# Minibinder design against an oomycete CRAL-TRIO domain-containing protein

Target sequence: MTANEESAPLTAEDQQFYDVIKATHGDTCTEDFAIRMARAFRSQKKNRMQLTLAEAKRILDWRAAHDAETILTRELDNSKIYFDCWPGQIYGEDKEGHLITVDRIKEINIDAFQKNFSHIDQLLPHRVQYMERIQWEKAAVSKRLGARVYKHICIVDLKGLGMKHVSRSIINYLKPIFDIGQMYYPETLHRLYLINAPFVFYGAWKMIASLIDPETREKIQVFKEGDKFLEAAQSHDIPLESIPVYLGGGHHGRAMNNTFKPSVADTPLPVPMPTVETPVS

Starting minibinder: EDEDEEDEEIKELIKEILEALMKIATSDDEEEVEELEDRAFKLLQKLFKENGDDFNEDDVYIFAFLFLFVFRYLFFYDKDRDFFDFFRR

The two are predicted to dock like this:
């Protein structure tokens, strides 16, 4: 029914965290960031204010150190090679405007990746640029809808995952890329779909899912090969037109980062937080 | 009832597996990693009971990658960085 929690006014409790974040960091953070951080630590019954402020500062310092505010318009070295090795793409939207991103494990060329990017400092700018592209697209959706959307949907296709590409050294090599979302982009996940999961992992996940809280369980949807992923996605308000053609949908993908060059004039303005509860005195 | 007791045993087993896999990802000590891989393998076999002999040692690496990858997605965008603490009690 009401599907747009992200557009809702802050609760009175969350408002006080937002107010402190804006008082402390208002010159350096976006409205979406302040709202996400104000909502981020509801489950932390002790020290919520301390955690919120510490994490906000840590993330903003990291953003400054990695040029997150300007990286989207920057020409990065070897960008074509990066996307040839890891062709992540952005597709359509669900009915609430949540972007759909897709990663296919079989299309990630880990050997070529390691040969062309021997150090993490060569990789991180590309991943940060991709994450900021996702944030830019969400801002554009928010402007178009007149409603705040800061979460997105991830589809990860596990078909083709094999032992040849999974070793401790490869996991450690990629770990900083995997860490970016958790550490620096909190509260941006609407739902994760893992499709074509290996049989053993699917079995383990079913056991784990039965033991975790329903809210977390709903965010992570795991499907083995042959499962009816498209039916489940449609029941979650994802039209087939928003899903890639190679997964049985109708979407051909948005421009990749190596061809996407927004000007400053094209940057969507942030949607202001609604303040309709504030009395006019 | 016996079902509630069985659920708690599975929950504890899952916690031990996740802890072992996380330590594998973060350890610099190759001897420790080998011990943790063997432990994770045995714990996975125990988790699946009658199907435990369907595993081979290479599955530990598939589990390590998928659990670390999935947990990174869970916590890439989730504010609760204490996910493993849900199972520590």
């Amino acid at each position: 029914m009401t599907a747009n929690e992200e557009s809702a006014p802050l609760t009175a409790e969350d408002q006080q965290f937002y107010d402190v974040i804006k008082a402390t960091h208002g010159d350096t953070c976006t409205e979406d960031f302040a709202i996400r951080m104000a909502r981020a630590f509801r489950s932390q019954k002790k020290n919520r204010m301390q955690l919120t402020l510490a994490e906000a500062k840590r993330i903003l310092d990291w953003r400054a150190a990695h040029d997150a505010e300007t990286i989207l318009t920057r020409e990065l070295d070897n960008s074509k090679i990066y996307f040839d090795c890891w062709p992540g793409q952005i597709y359509g939207e669900d009915k609430e405007g949540h972007l759909i991103t897709v990663d296919r494990i079989k299309e990630i060329n880990i050997d070529a990746f390691q040969k062309n990017f021997s150090h993490i400092d060569q990789l991180l700018p590309h991943r940060v640029q991709y994450m900021e592209r996702i944030q830019w697209e969400k801002a554009a959706v928010s402007k178009r809808l007149g409603a705040r959307v800061y979460k997105h949907i991830c589809i990860v296709d596990l078909k083709g995952l094999g032992m040849k590409h999974v070793s401790r050294s490869i996991i450690n090599y990629l770990k900083p890329i995997f860490d970016i979302g958790q550490m620096y982009y909190p509260e941006t996940l609407h739902r994760l779909y893992l499709i074509n999961a290996p049989f053993v992992f699917y079995g383990a996940w079913k056991m784990i899912a039965s033991l975790i809280d329903p809210e977390t369980r709903e965010k992570i949807q795991v499907f083995k090969e042959g499962d009816k992923f498209l039916e489940a996605a449609q029941s979650h308000d994802i039209p087939l037109e928003s899903i890639p053609v190679y997964l049985g949908g109708g979407h051909h993908g948005r421009a990749m980062n190596n061809t996407f060059k927004p000007s400053v004039a094209d940057t969507p303005l942030p949607v202001p937080m609604p303040t309709v509860e504030t009395p006019v005195s | 009832e016996d079902e509630d007791e069985e659920d708690e045993e599975i929950k504890e087993l899952i916690k031990e597996i996740l802890e072992a896999l996380m330590k594998i990802a973060t350890s610099d000590d190759e001897e420790e990693v080998e011990e943790l891989e063997d432990r994770a393998f045995k714990l996975l076999q125990k988790l699946f009971k009658e199907n435990g002999d369907d595993f081979n040692e290479d599955d530990v690496y598939i589990f390590a990658f998928l659990f670390l990858f999935v947990f990174r997605y869970l916590f890439f965008y989730d504010k609760d960085r204490d996910f493993f603490d849900f199972f520590r009690r």

All structures and binding effects here were computed rather than measured, so even the plausible ones remain predictions.

## Helix 1 and the loop after helix 3

Upon the substitutions I24F, K79H and D80N, the complex was predicted to form more readily. In helix 1, Ile24 had only grazed the target's Arg168, whereas Phe24 packed against it and made a backbone hydrogen bond.

In the loop, Lys79 had rested on the target's Ala40 and Phe41 and hydrogen-bonded to Glu187. His79 instead packed on Phe41 and Pro186 and bonded to the backbone of Gln182. Asp80 had bonded to the target's Ser43 and Gln44, while Asn80 bonded to Arg42 and Ser43. No substitution could be credited alone, and all three were carried forward.

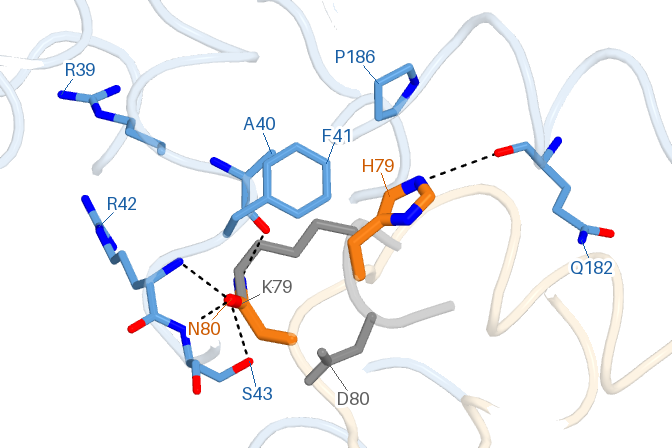
K79H and D80N near the target's Phe41, Arg42, Ser43 and Pro186, with old side chains in gray, new ones in orange and target residues in blue. These views use one predicted model apiece and draw its polar contacts as dashes; the description keeps to bonds found in a majority of the models.

## The three helices

In silico, the affinity of the A25V, F48W and A64M candidate was on par with the best design so far. Val25 in helix 1 lost the backbone hydrogen bond that alanine had made to the target's Asn172, and Met64 in helix 3 lost a marginal contact with Ile171. In helix 2, Trp48 traded the target's Ala204 and Met207 for Phe199 and Val200, keeping Gly203. The ring thus stayed on a nonpolar surface, and gains may have offset losses. The set was not kept.

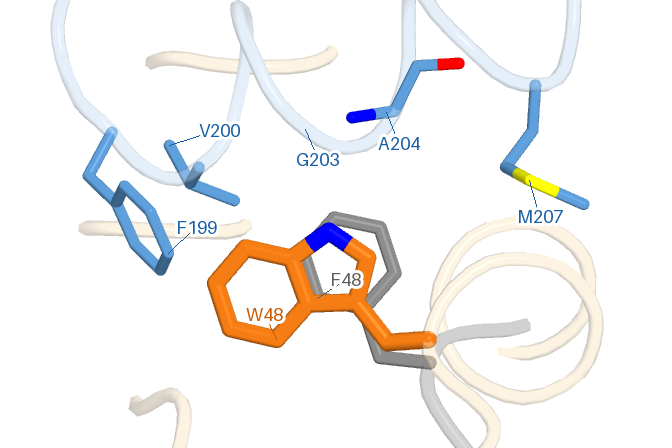
F48W beside the target's Phe199, Val200, Gly203, Ala204 and Met207.

## The C-terminal loop

Carrying Y77A, the modelled complex appeared about as stable as the best design so far. Tyr77 had packed on the target's Thr188 and Leu189 and shared a backbone hydrogen bond with Glu187, while Ala77 touched Lys219 instead. Neighbouring Phe76 reached the target's Tyr185, perhaps compensating. The tyrosine seemed dispensable but stayed.

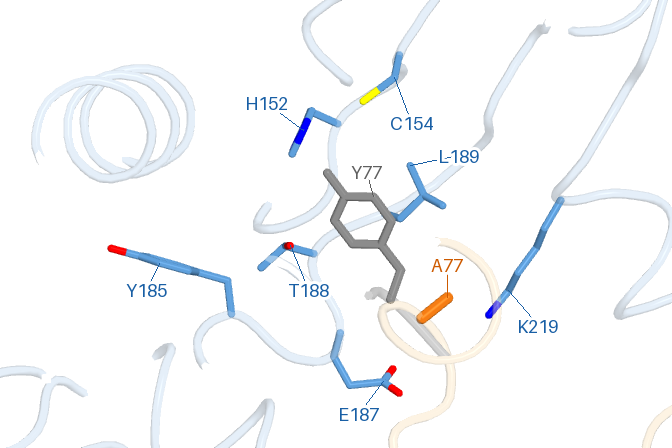
Y77A near the target's Glu187, Thr188, Leu189 and Lys219.

The next candidate, F84H, impaired predicted binding and was dropped. Phe84 had only brushed the target's Ile212 and Thr216, and the more polar histidine found no lasting partner. So small a local change hardly explained the result, although the distant binder residues Phe24 and Ala25 also lost their contacts with Arg168 and Asn172.

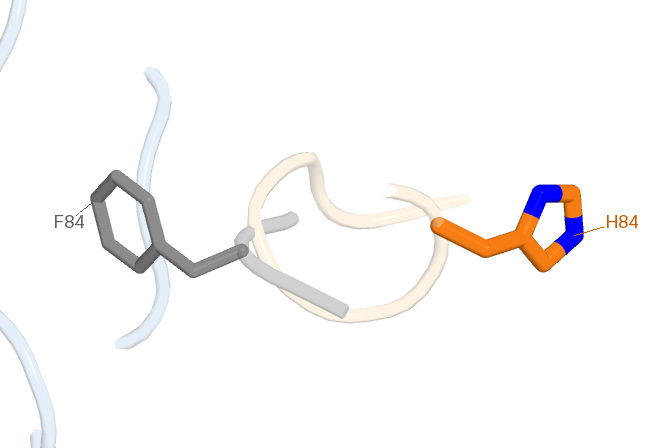
F84H, with the old binder laid onto the new pose and no target residue close enough to be drawn.

## Helix 3

With L68N, the binder was predicted to hold the target about as tightly. Both leucine and asparagine made only glancing contact with the target's Ile171, so a polar group here probably gave up little hydrophobic burial. Leu68 was retained.

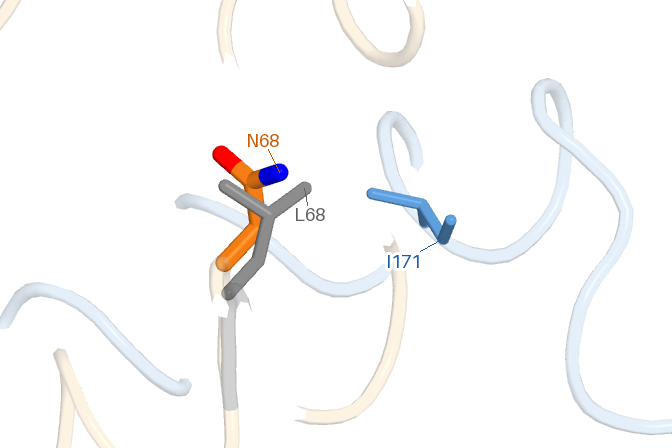
L68N beside the target's Ile171.

Upon F63A, the complex was predicted to form far more readily. Phe63 had packed against the target's Val200, Phe201 and Ala204, and alanine still reached the first two. The binder shifted, bringing its Leu18 onto the target's Ile212, Asn51 onto Met207 and Glu37 into a salt bridge with Arg168. Its Phe24 and Ala25 lost their contacts.

The bulky ring may have propped the helices away from a better fit, which would explain why less side chain helped on a hydrophobic surface. This candidate became the best design so far.

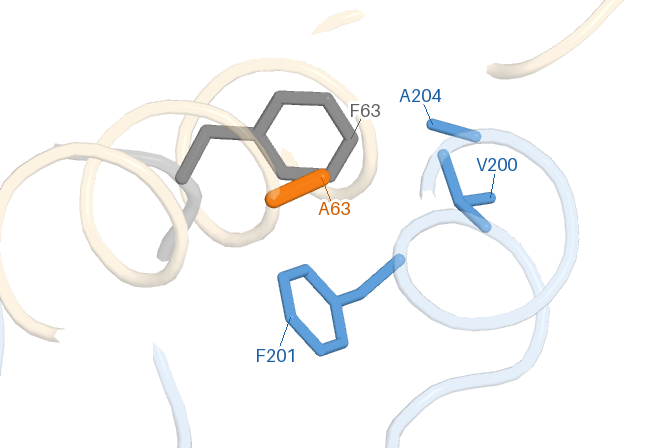
F63A against the target's Val200, Phe201 and Ala204.

## The loop near the target's Lys219 and Asp213

In silico, the D78Q candidate matched the best design so far in affinity. Asp78 had formed a salt bridge with the target's Lys219 but also sat near the like-charged Glu187. Neutral glutamine, which simply packed on Lys219, removed attraction and repulsion together, and the two may have cancelled. Asp78 stayed.

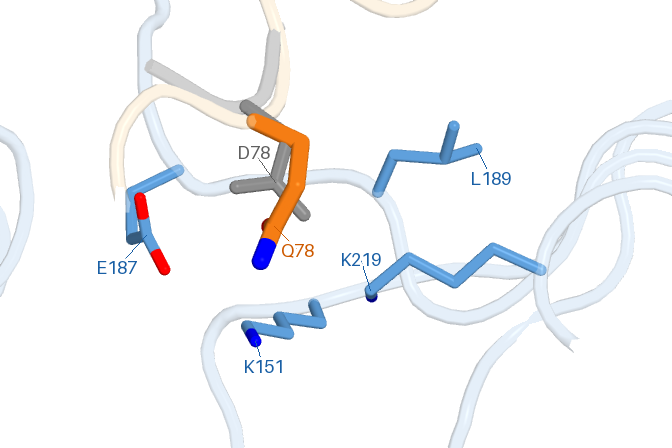
D78Q near the target's Glu187 and Lys219.

Carrying F86E, the modelled complex appeared no more or less stable. Phe86 had lightly touched the target's Leu211, and glutamate just as lightly touched Asp213. The position was probably too peripheral for the charge to matter, and the substitution was not adopted.

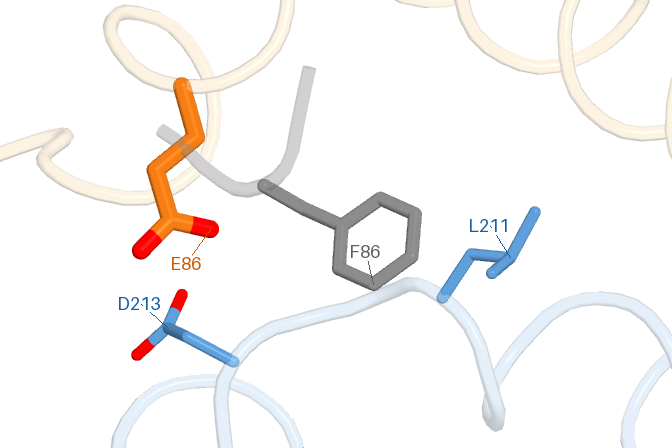
F86E near the target's Leu211 and Asp213.

## The end of helix 3 and the adjoining loop

The candidate combining F69P, F76I and F83N severely impaired predicted binding. Phe69 had packed on the target's Phe178, whereas proline made no stable contact. Ile76 kept the phenylalanine's contact with Gln182, and Asn83 grazed Gln44 from a previously unengaged position. Proline was the likeliest cause, since it removed an aromatic contact and cannot donate the backbone hydrogen bond a helix needs, but it was never tested alone. None was kept.

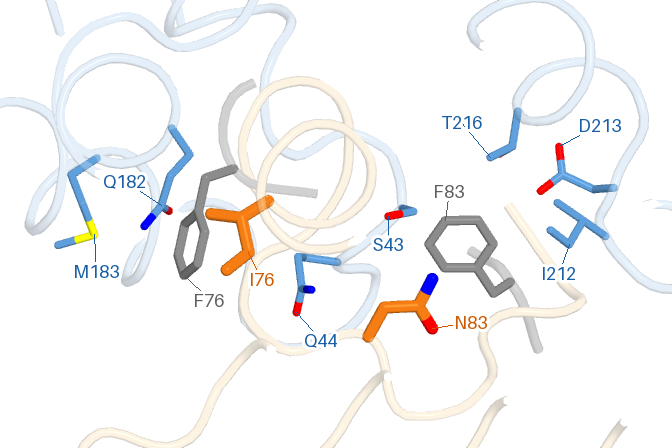
F76I and F83N, with the target's Ser43, Gln44, Gln182 and Met183 among the residues drawn.

With Y73W, the binder appeared in the model to bind just as tightly. Tyr73 had packed on the target's Leu192, and tryptophan extended this to Cys154 and Val156. The site evidently had room for a larger ring without rewarding it, so tyrosine remained.

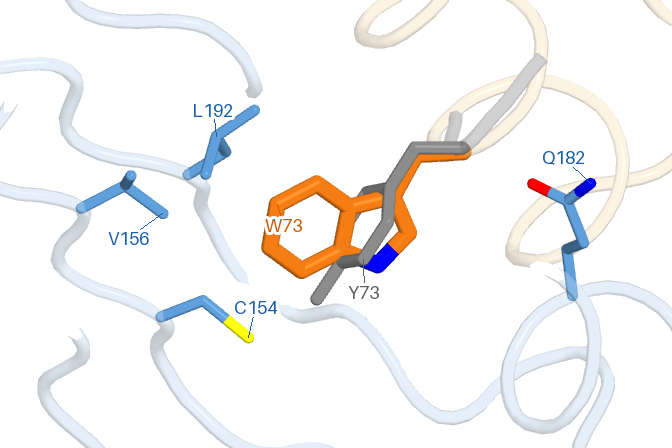
Y73W against the target's Cys154, Val156 and Leu192.

Upon Y73E, F76V and Y77G, the complex was predicted to form far less readily. Glu73 still met the target's Leu192 and Val76 still met Gln182, but Gly77 lost the tyrosine's packing on Thr188 and Leu189 and its backbone bond to Glu187. The binder moved, and its Ile14 and Leu18 lost contacts around the target's Leu211.

Since Y77A had been tolerated, losing that ring alone seemed an insufficient explanation. A charge against nonpolar Leu192, a smaller residue at 76 or glycine's flexibility could each have contributed. The set was discarded.

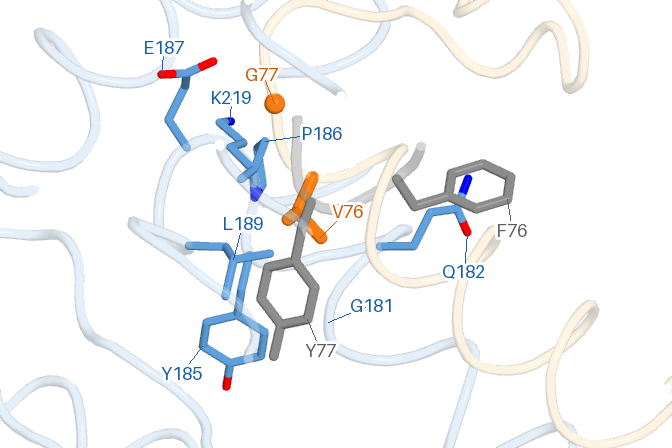
F76V and Y77G near the target's Gln182, Glu187 and Leu189.

## Helix 2 at the target's Met207

In silico, the L47E candidate's affinity fell far below that of the best design so far. Both side chains packed on the target's Met207, but a carboxylate is costly to strip of water against a nonpolar partner. That mismatch may also explain why the binder's Asn51 left Met207 and its Leu18 left Ile208 and Ile212. Leu47 was retained.

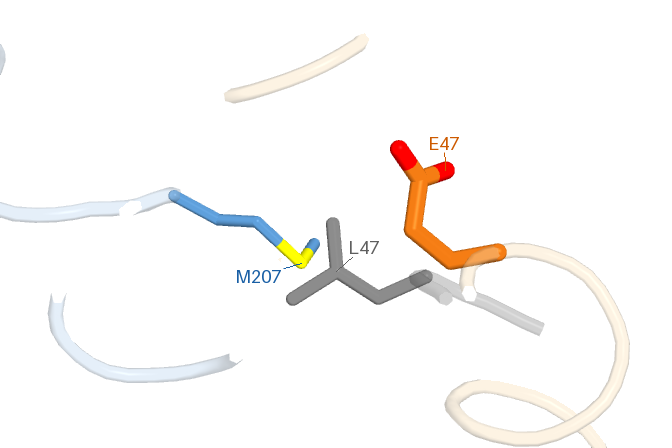
L47E beside the target's Met207, with the old binder laid onto the new pose.

## Along helix 3

Carrying R72H, the modelled complex appeared much less stable. Arg72 had formed a salt bridge with the target's Asp179, despite lying near the positive Lys175. Histidine hydrogen-bonded to Asp179 and packed on it, Phe178 and Gln182. These contacts apparently did not replace what the long, charged arginine supplied, and Arg72 stayed.

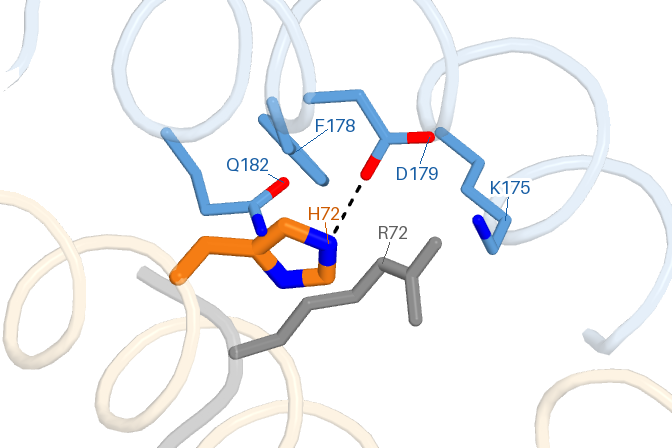
R72H among the target's Lys175, Phe178, Asp179 and Gln182.

The Y61L candidate left predicted binding essentially unmoved. Tyr61 had packed on the target's Met163 and Val166, while leucine reached only Met163. A smaller hydrophobic side chain seemed sufficient here, but with no gain it was not carried forward.

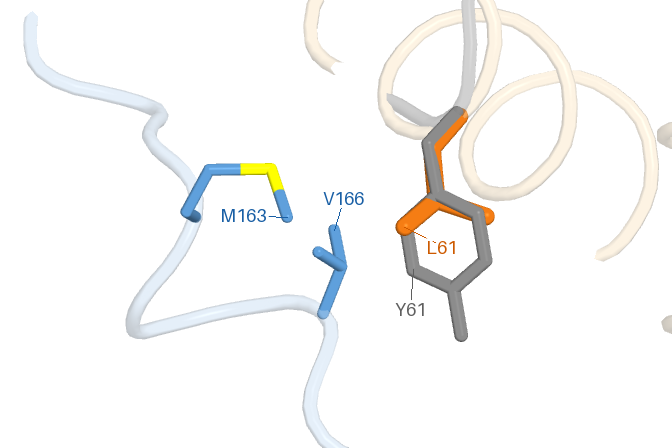
Y61L beside the target's Met163 and Val166.

With F67L, the binder was predicted to bind more tightly. Phe67 had packed on the target's Phe201, Ala204, Trp205 and Ile208, of which leucine kept Phe201 and Ile208. The binder's Leu44 now reached Ala204, and its Glu34 formed a salt bridge with Arg168. As at position 63, one helical turn away, trimming a ring may have let the surrounding residues settle closer. The substitution was kept.

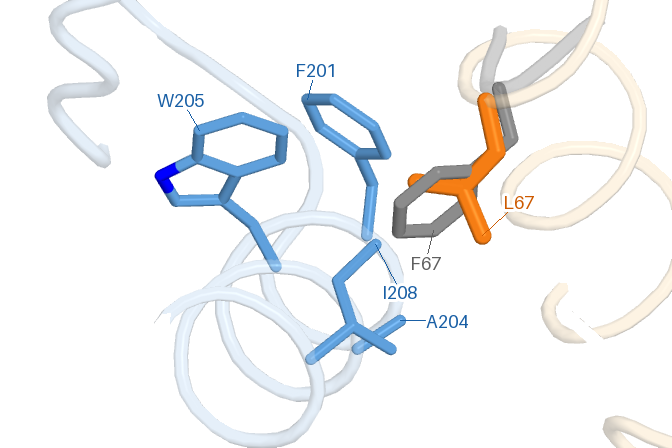
F67L against the target's Phe201, Ala204, Trp205 and Ile208.

## The whole interface

The best design overall carried I24F, F63A, F67L, K79H and D80N. Its predicted binding was far better than that of the start, and its interface was modelled with confidence.

Final minibinder: EDEDEEDEEIKELIKEILEALMKFATSDDEEEVEELEDRAFKLLQKLFKENGDDFNEDDVYIAAFLLLFVFRYLFFYDHNRDFFDFFRR

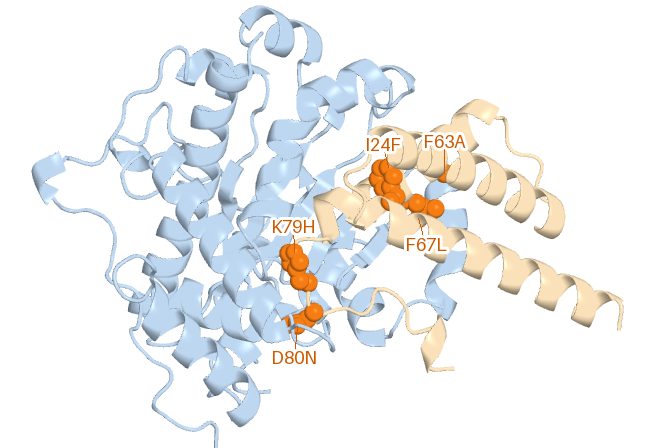
The final complex, with the target in pale blue, the binder in pale orange and side chains that differ from the start as orange spheres.

The predictions favored a closely fitted hydrophobic core against the target's Val200 to Ile212 stretch. On the binder, this meant alanine at 63 and leucine at 67 rather than phenylalanines, and a nonpolar residue at 47 against Met207. Ile14, Leu18, Phe48 and Leu66 completed that packing, and Phe69 lay against the target's Phe178.

Among polar positions, the predictions preferred arginine to histidine at 72, although its salt bridge to Asp179 was absent from the final model. Binder residues Glu34 and Glu37 paired with the target's Arg168. His79 and Asn80 held the region around the target's Phe41 to Ser43, though their benefit was never separated from that of Phe24.

Binder positions 61, 68, 77, 78 and 86 tolerated the single substitutions tried, and 73 accepted either tyrosine or tryptophan. The predictions argued against glutamate at 47 and histidine at 84 and, less certainly, against proline within helix 3 or stripping the aromatic rings from 73, 76 and 77 together.